Designing a nanobody against spore-associated protein A

A tryptophan on a loop, beside a surface made of strands, is the landmark of this site on spore-associated protein A from Streptosporangiaceae. All structures and outcomes described here are computed predictions, and none was measured in a laboratory.

Target sequence: MHTRKLATLLTGAAVAASATMVMGAAPAGAAGPCGSSYNRVGVYAINHKVDGSRTGTLEVYYSSSTGKNCALTYGYGKYANTKSWKGVAISRGDGSGNDSDAGEFTHYAGPVYVSAPNQCIDVQGTVPDWNTRKLNNVHCG

Starting nanobody: QVQLQESGGGLVQAGGSLRLSCAASGNTDELDVMGWYRQAPGKEREFVAAIAGQVIKKYADSVKGRFTISRDNAKNTVYLQMNSLKPEDTAVYYCASIDGDYWGQGTQVTVSS

Structure prediction before any mutation:
Amino acid sequence: MHTRKLATLLTGAAVAASATMVMGAAPAGAAGPCGSSYNRVGVYAINHKVDGSRTGTLEVYYSSSTGKNCALTYGYGKYANTKSWKGVAISRGDGSGNDSDAGEFTHYAGPVYVSAPNQCIDVQGTVPDWNTRKLNNVHCG
Amino acid sequence: QVQLQESGGGLVQAGGSLRLSCAASGNTDELDVMGWYRQAPGKEREFVAAIAGQVIKKYADSVKGRFTISRDNAKNTVYLQMNSLKPEDTAVYYCASIDGDYWGQGTQVTVSS
């Protein structure tokens, strides 16, 4: 069971009536679930397979210091802070190097990691249940 | 069109193991989420396990820890490894495309006590 919360680094946004909780979308080096050396390189909507409404966000991160890609699946809207079945998976484009995390989570599934030097990755996120977004051969490098 | 064909069912003693296979043929490019359901006599069909991609897996509580779903995309085949079988696992097991409304014809699993 994953009970991790998005790490919130506190900077004066208190301000903004907390509406500026950009803490989870912080600049490079902020401590998020992937780790402080990871920078976000992709943001992808996950939508309900029947009505098309947004249900989640698949995020991809990269760290040049570790050489790894990381992925997270967050809930959106009514799934953002509500326990629901969420999943995330990452692999090299050739199918090797699989890492995954899935279960009943309040905030997100993951982190999951893969090292893919000079290769693309495949990533997939799902929330709730089988409302899924899959990206093949992305973030090549 | 997609066709799904189950195999690997049979009679096994309680505590034993079976491995079911589900071979997909036809226009399989659109198959992403695949799963297994089962139906015992006189009962409604129930969810057993599903897999998205290669590794995102969900199981019914009654089989968690005993059954493992997996897939081999090169062979267009999904597997259900069933360990520590119980008489309560006796059912016809169906392979299904969760998103595409394709179903196999089923394979019988019988677990004797």
């Amino acid at each position: 069971m994953h009970t991790r919360k998005l790490a919130t680094l506190l900077t004066g946004a208190a301000v903004a009536a907390s509406a500026t909780m950009v803490m989870g979308a912080a600049p490079a080096g902020a401590a998020g679930p992937c780790g402080s050396s990871y920078n976000r390189v992709g943001v992808y909507a996950i939508n309900h397979k029947v009505d098309g409404s947004r249900t989640g966000t698949l995020e991809v991160y990269y760290s040049s210091s570790t050489g790894k890609n990381c992925a997270l699946t967050y809930g959106y809207g009514k799934y953002a802070n509500t326990k629901s079945w969420k999943g995330v998976a990452i692999s090299r484009g050739d199918g090797s190097g699989n890492d995954s995390d899935a279960g009943e989570f309040t905030h997100y599934a993951g982190p999951v990691y893969v090292s893919a030097p000079n290769q693309c990755i495949d990533v997939q996120g799902t929330v709730p249940d089988w409302n899924t977004r899959k990206l093949n051969n992305v973030h090549c490098g | 069109q997609v066709q799904l064909q189950e195999s690997g069912g049979g009679l096994v003693q309680a505590g034993g193991s079976l491995r079911l296979s589900c071979a997909a043929s036809g226009n399989t490019d659109e198959l992403d989420v695949m799963g297994w359901y089962r139906q015992a006599p006189g009962k409604e069909r129930e969810f057993v396990a599903a897999i998205a991609g290669q590794v995102i897996k969900k199981y019914a509580d009654s089989v968690k820890g005993r059954f493992t779903i997996s897939r081999d995309n090169a062979k267009n085949t999904v597997y259900l490894q069933m360990n520590s079988l119980k008489p309560e696992d006796t059912a016809v097991y169906y392979c299904a495309s969760i998103d595409g409304d394709y179903w196999g014809q089923g394979t019988q699993v019988t677990v004797s006590s």

Residues are numbered sequentially along each chain, without an antibody numbering scheme. In the starting model, that tryptophan, target Trp130, is surrounded by binder Val33 from CDR1, Ala50, Ala52, Ile56 and Lys58 from CDR2, and Ile98 from CDR3. CDR2 also reaches across the neighbouring target strands. Each trial alters the best design so far and is compared with it.

1. What happens when K57Q in CDR2 is combined with D99S in CDR3? Result: The variant is predicted to bind more weakly, and neither change is kept. Beforehand, binder Lys57 only grazes target Trp85 and Ala102, and binder Asp99 only grazes target Lys49. Afterwards, the nanobody cannot be placed reliably. Such faint contacts do not explain the loss, and neither change can be blamed alone.

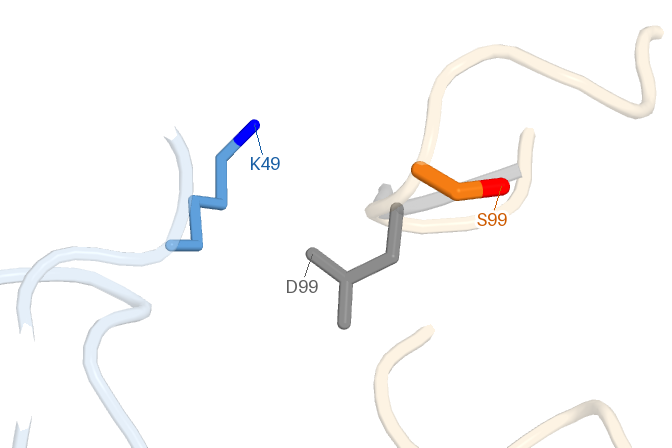
The D99S change near target Lys49, with the old side chain in gray, the new one in orange and the target in blue. Throughout, dashed lines are the polar contacts of just the one model drawn; only those that persist from model to model count as bonds in the text.

2. How does K57V fare on its own? Result: Predicted binding is about the same, so the starting design stays. Like lysine, valine brushes target Trp85 and Ala102, and it also comes just within reach of Trp130. The positive charge at this peripheral position appears dispensable.

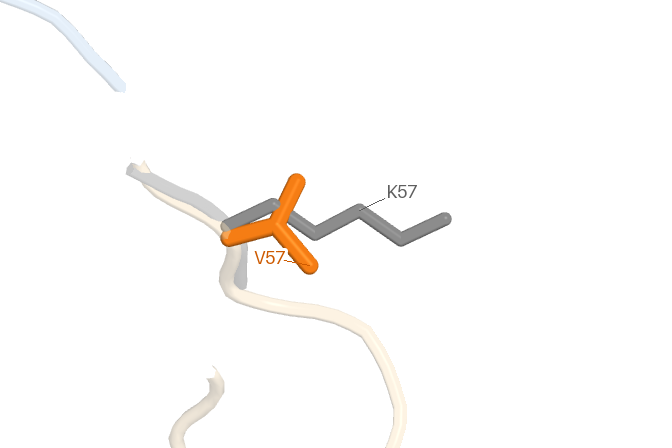
The K57V change, with no target residue close enough to be drawn.

3. What does an aromatic ring at the same position, K57Y, do? Result: This design is predicted to bind more weakly and is set aside. Lysine's light contacts with target Trp85 and Ala102 give way to an uncertain binding arrangement. Since valine is tolerated, the ring's bulk may be the difficulty, though the contacts do not establish this.

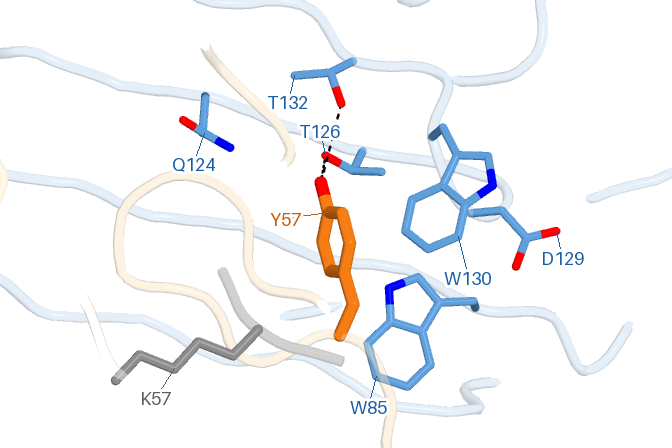
The K57Y change, shown with target residues including Trp85, Asp129 and Trp130.

4. What follows when CDR2 gains a side chain through G53N? Result: Weaker binding is predicted, and glycine stays. The backbone of binder Gly53 hydrogen-bonds to target Gln124, whereas the asparagine variant has no dependable placement. Glycine takes little room and allows unusual backbone angles, and either property could matter here.

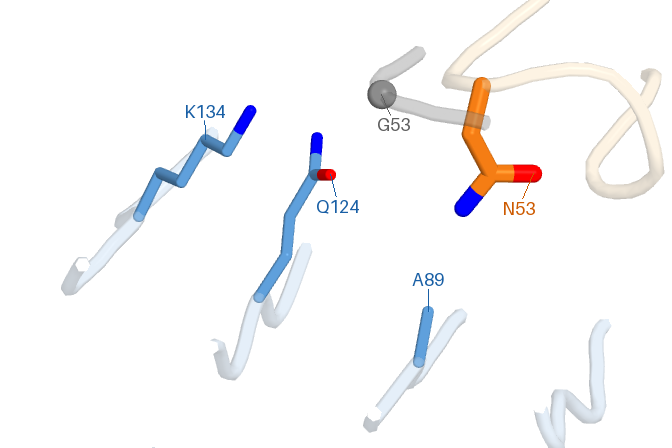
The G53N change with target Ala89, Gln124 and Lys134.

5. How does the design respond to I56V in CDR2? Result: It is predicted to bind more weakly, so isoleucine is retained. Binder Ile56 rests on target Trp85, Gly87, Val88, Ala89, Gln124 and Thr126 in the strands, as well as Trp130. With valine, one carbon smaller, the model finds no convincing fit. Target Gly87 has no side chain, which probably leaves a hollow that isoleucine fills more fully.

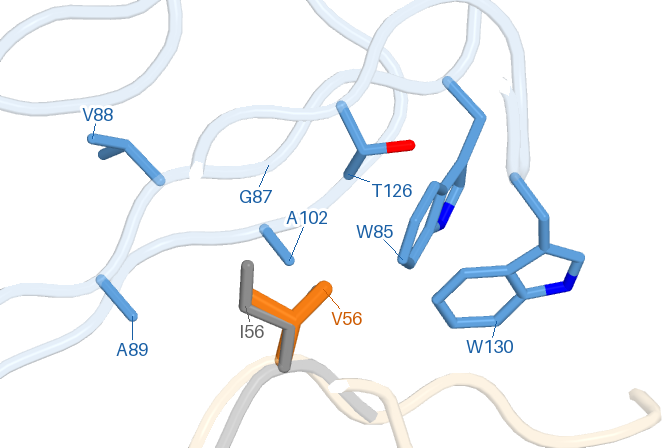
The I56V variant laid onto the earlier pose, near target Trp85, Gly87, Ala89 and Thr126.

6. What is the effect of V55Y, next door in CDR2? Result: The nanobody is predicted to bind much more tightly, and this becomes the best design so far. Valine lies against target Ala89, Asn98 and Ser100. Tyrosine keeps the packing on Ala89 and Asn98, extends to Ser91 and makes a backbone hydrogen bond to Ser100. Its broad ring plausibly covers these small and polar strand residues better than valine can.

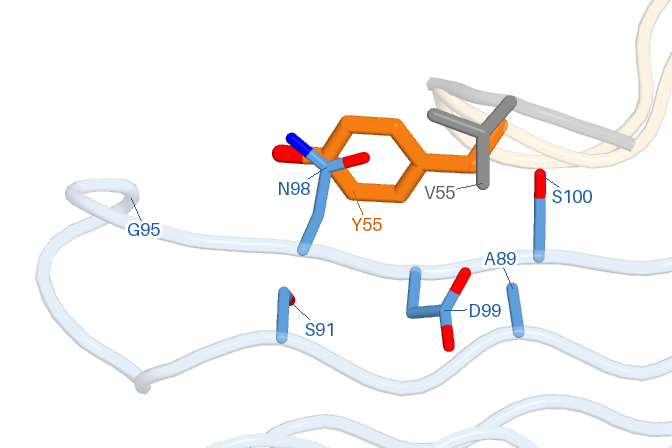
The V55Y change with target Ala89, Ser91, Asn98 and Ser100.

7. With binder Tyr55 in place, what does I56H do? Result: Predicted binding is much weaker, and the change is dropped. Isoleucine's contacts around target Trp85, Gly87 and Thr126 are replaced by a complex too uncertain to interpret. A flat, polar histidine ring likely suits this spot less well than a branched hydrocarbon.

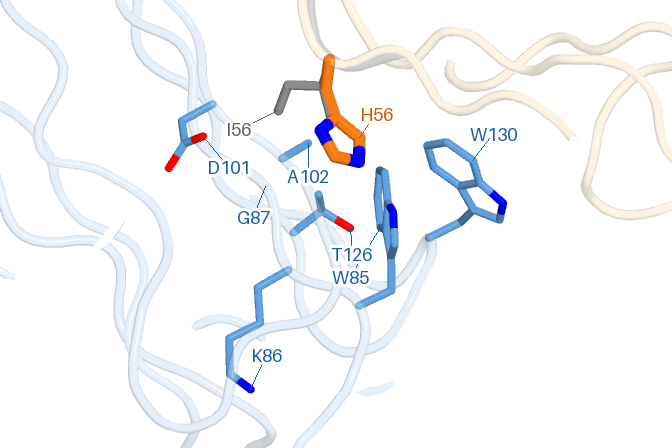
The I56H variant laid onto the earlier pose, near target Trp85, Gly87, Ala102 and Thr126.

8. What comes of D32Y in CDR1? Result: The variant is predicted to bind much more weakly, so aspartate remains. Both residues hydrogen-bond to target Gln124, and tyrosine also leans on Thr132 and Lys134. However, binder Tyr55 loses its contact with target Ser91. The added bulk may shift the nanobody, costing more than the new contacts supply.

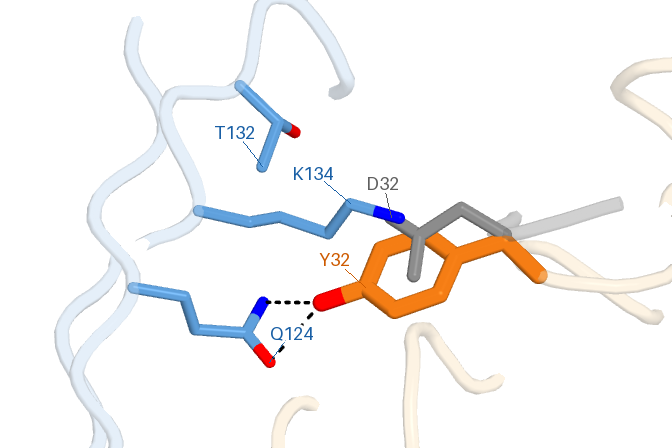
The D32Y change with target Gln124, Thr132 and Lys134.

9. How does a negative charge in CDR2, G53D, affect the design? Result: Much weaker binding is predicted, and the change is not carried forward. Glycine's backbone hydrogen bond to target Gln124 is exchanged for a salt bridge to Lys134. Binder Ile56 gains contact with target Trp130, but binder Tyr55 again leaves target Ser91. A side chain here seems to disturb how CDR2 sits, even when it finds an opposite charge.

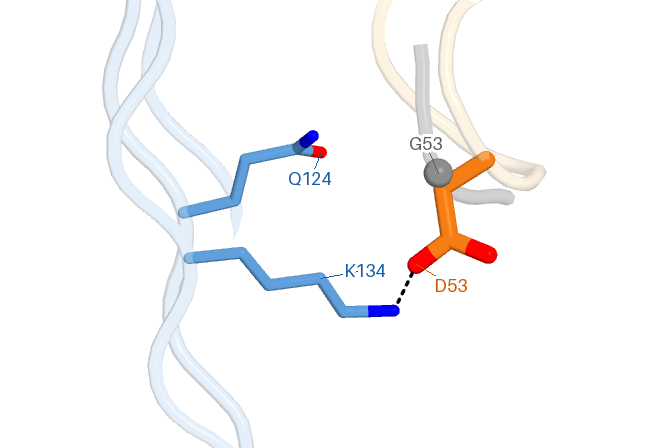
The G53D change with target Gln124 and Lys134.

10. What if G53Y in CDR2 is paired with I98S in CDR3? Result: This design is predicted to bind more weakly, and both changes are discarded. Binder Tyr53 lies against target Gln124, Thr132 and Lys134 in place of glycine's backbone hydrogen bond. Binder Ser98 gives up isoleucine's packing on target Trp130 and merely skims Lys49, while binder Tyr55 loses target Ala89. A displaced CDR2, reduced cover for the tryptophan or both could be responsible.

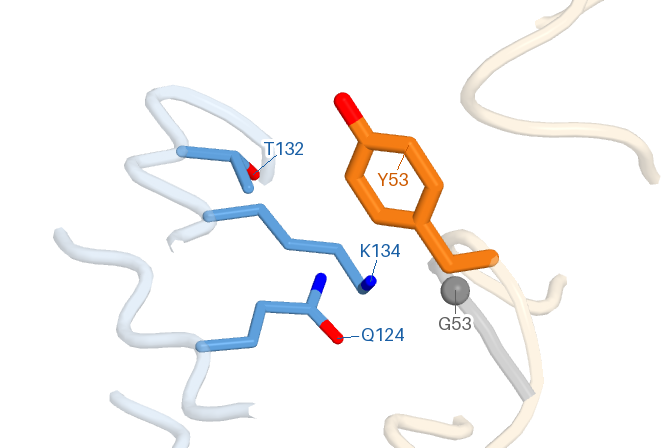
The G53Y change with target Gln124, Thr132 and Lys134.

11. What happens with an acidic side chain in CDR2, I56E? Result: The nanobody is predicted to bind much more weakly, so isoleucine stays. Where isoleucine nestles among target Trp85, Gly87, Ala89 and their neighbours, glutamate yields no trustworthy arrangement. Burying a charge there is probably costly. Together with valine and histidine, this suggests that both size and nonpolar character matter.

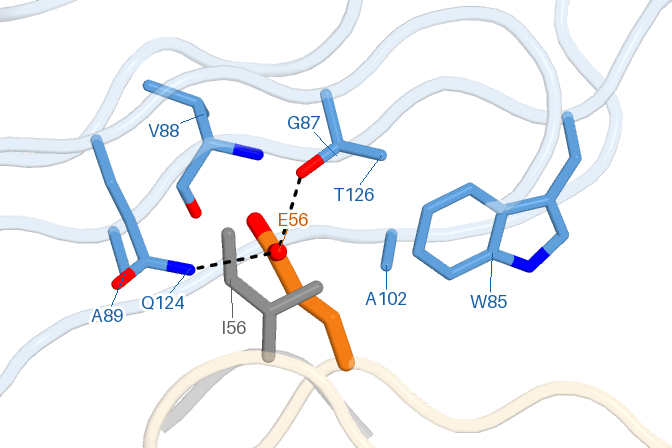
The I56E change with target residues including Trp85, Gly87, Ala89 and Thr126.

12. How do Q54N and K58R, both in CDR2, fare together? Result: Tighter binding is predicted, and both join V55Y in the best design so far. Binder position 54 has no consistent target contact before or after. Binder Arg58 preserves lysine's packing on target Trp85 and Trp130 and its salt bridge to Asp129, and adds a salt bridge to Glu104. Arginine's wide, flat charged group is a likely reason for the gain, but no trial separates the changes.

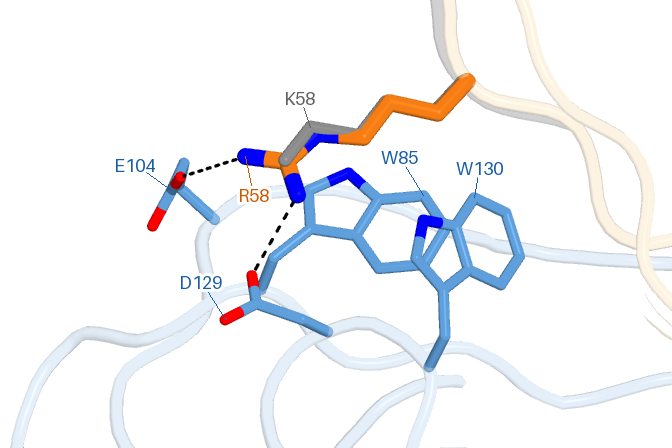
The K58R change with target Trp85, Glu104, Asp129 and Trp130.

13. What does Y55D in CDR2 do to this design? Result: It is predicted to bind much more weakly, and tyrosine is kept. Tyrosine covers target Ala89, Ser91 and Asn98 and makes a backbone hydrogen bond to Ser100, while the aspartate variant cannot be positioned with confidence. A short, charged side chain presumably cannot replace the ring's packing surface.

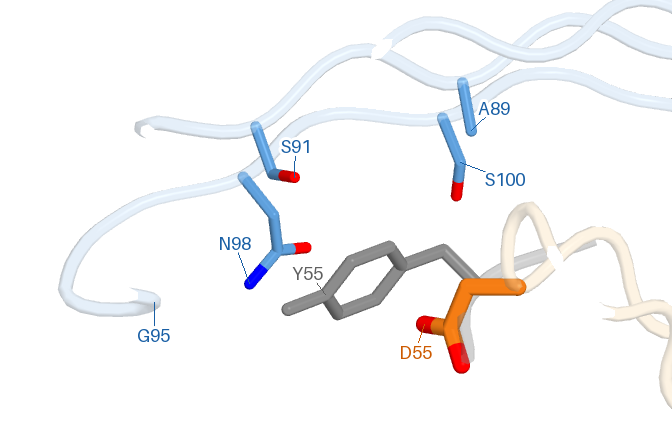
The Y55D variant laid onto the earlier pose, near target Ala89, Ser91, Asn98 and Ser100.

14. What follows from enlarging a CDR2 side chain with A52I? Result: The variant is predicted to bind more tightly and becomes the best design so far. Alanine meets only target Trp130, whereas isoleucine also reaches Trp85, Thr126 and Thr132. Binder framework residue Phe47 now touches target Trp130 too, although binder Gly53 loses its backbone hydrogen bond to target Gln124. Filling the space beside the tryptophans appears to outweigh that loss.

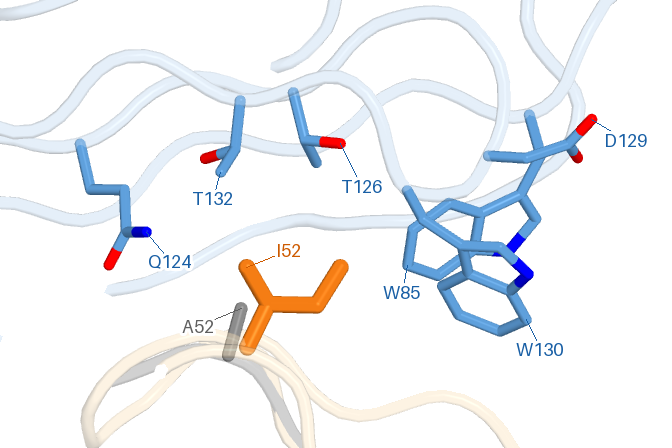
The A52I change, with the old binder laid onto the new pose, near target Trp85, Thr126, Trp130 and Thr132.

15. How does a positive charge in CDR2, Y55R, compare? Result: Predicted binding is weaker, so tyrosine remains. Arginine still lies against target Asn98 and hydrogen-bonds to the backbone of Gly95, but lacks tyrosine's contacts with Ala89, Ser91 and Ser100. A long, flexible chain seems to cover this surface less well than a ring.

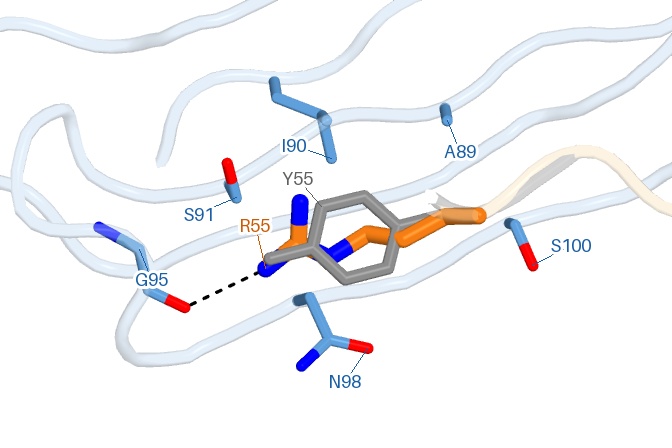
The Y55R change with target Ala89, Ser91, Gly95, Asn98 and Ser100.

The best design overall comes from trial 14. It carries A52I, Q54N, V55Y and K58R, has a confidently modelled interface and is predicted to bind much more tightly than the starting nanobody.

Final sequence: QVQLQESGGGLVQAGGSLRLSCAASGNTDELDVMGWYRQAPGKEREFVAAIIGNYIKRYADSVKGRFTISRDNAKNTVYLQMNSLKPEDTAVYYCASIDGDYWGQGTQVTVSS

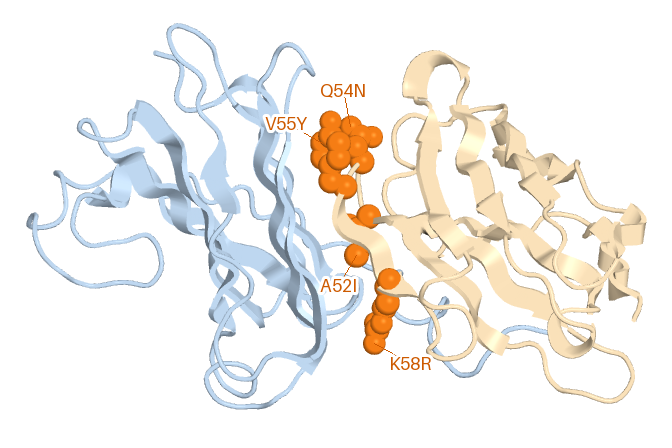
The whole final complex, with the target in pale blue, the binder in pale orange and the side chains that differ from the start as orange spheres.

Against this target, the predictions favor an interface carried mainly by CDR2. They favor tyrosine at binder position 55, over target Ala89, Ser91 and Asn98, and isoleucine at 56, over target Gly87 and its neighbours. Isoleucine at binder position 52 joins Val33, Phe47, Ala50 and Ile98 in a nonpolar cradle for target Trp130. Arginine at binder position 58 appears to suit the target's tryptophans and nearby Glu104 and Asp129, though it is tested only alongside Q54N. Binder Asp32 supplies polar contacts to target Gln124 and Lys134.

The predictions disfavor a smaller or polar residue at binder position 56, a charge at 55, and tyrosine at 32 or 57. They also favor leaving glycine at 53, perhaps for its size or flexibility, since its hydrogen bond is absent from the final design. New contacts around target Lys134 are best avoided when they come at the expense of binder Tyr55's packing on the strands.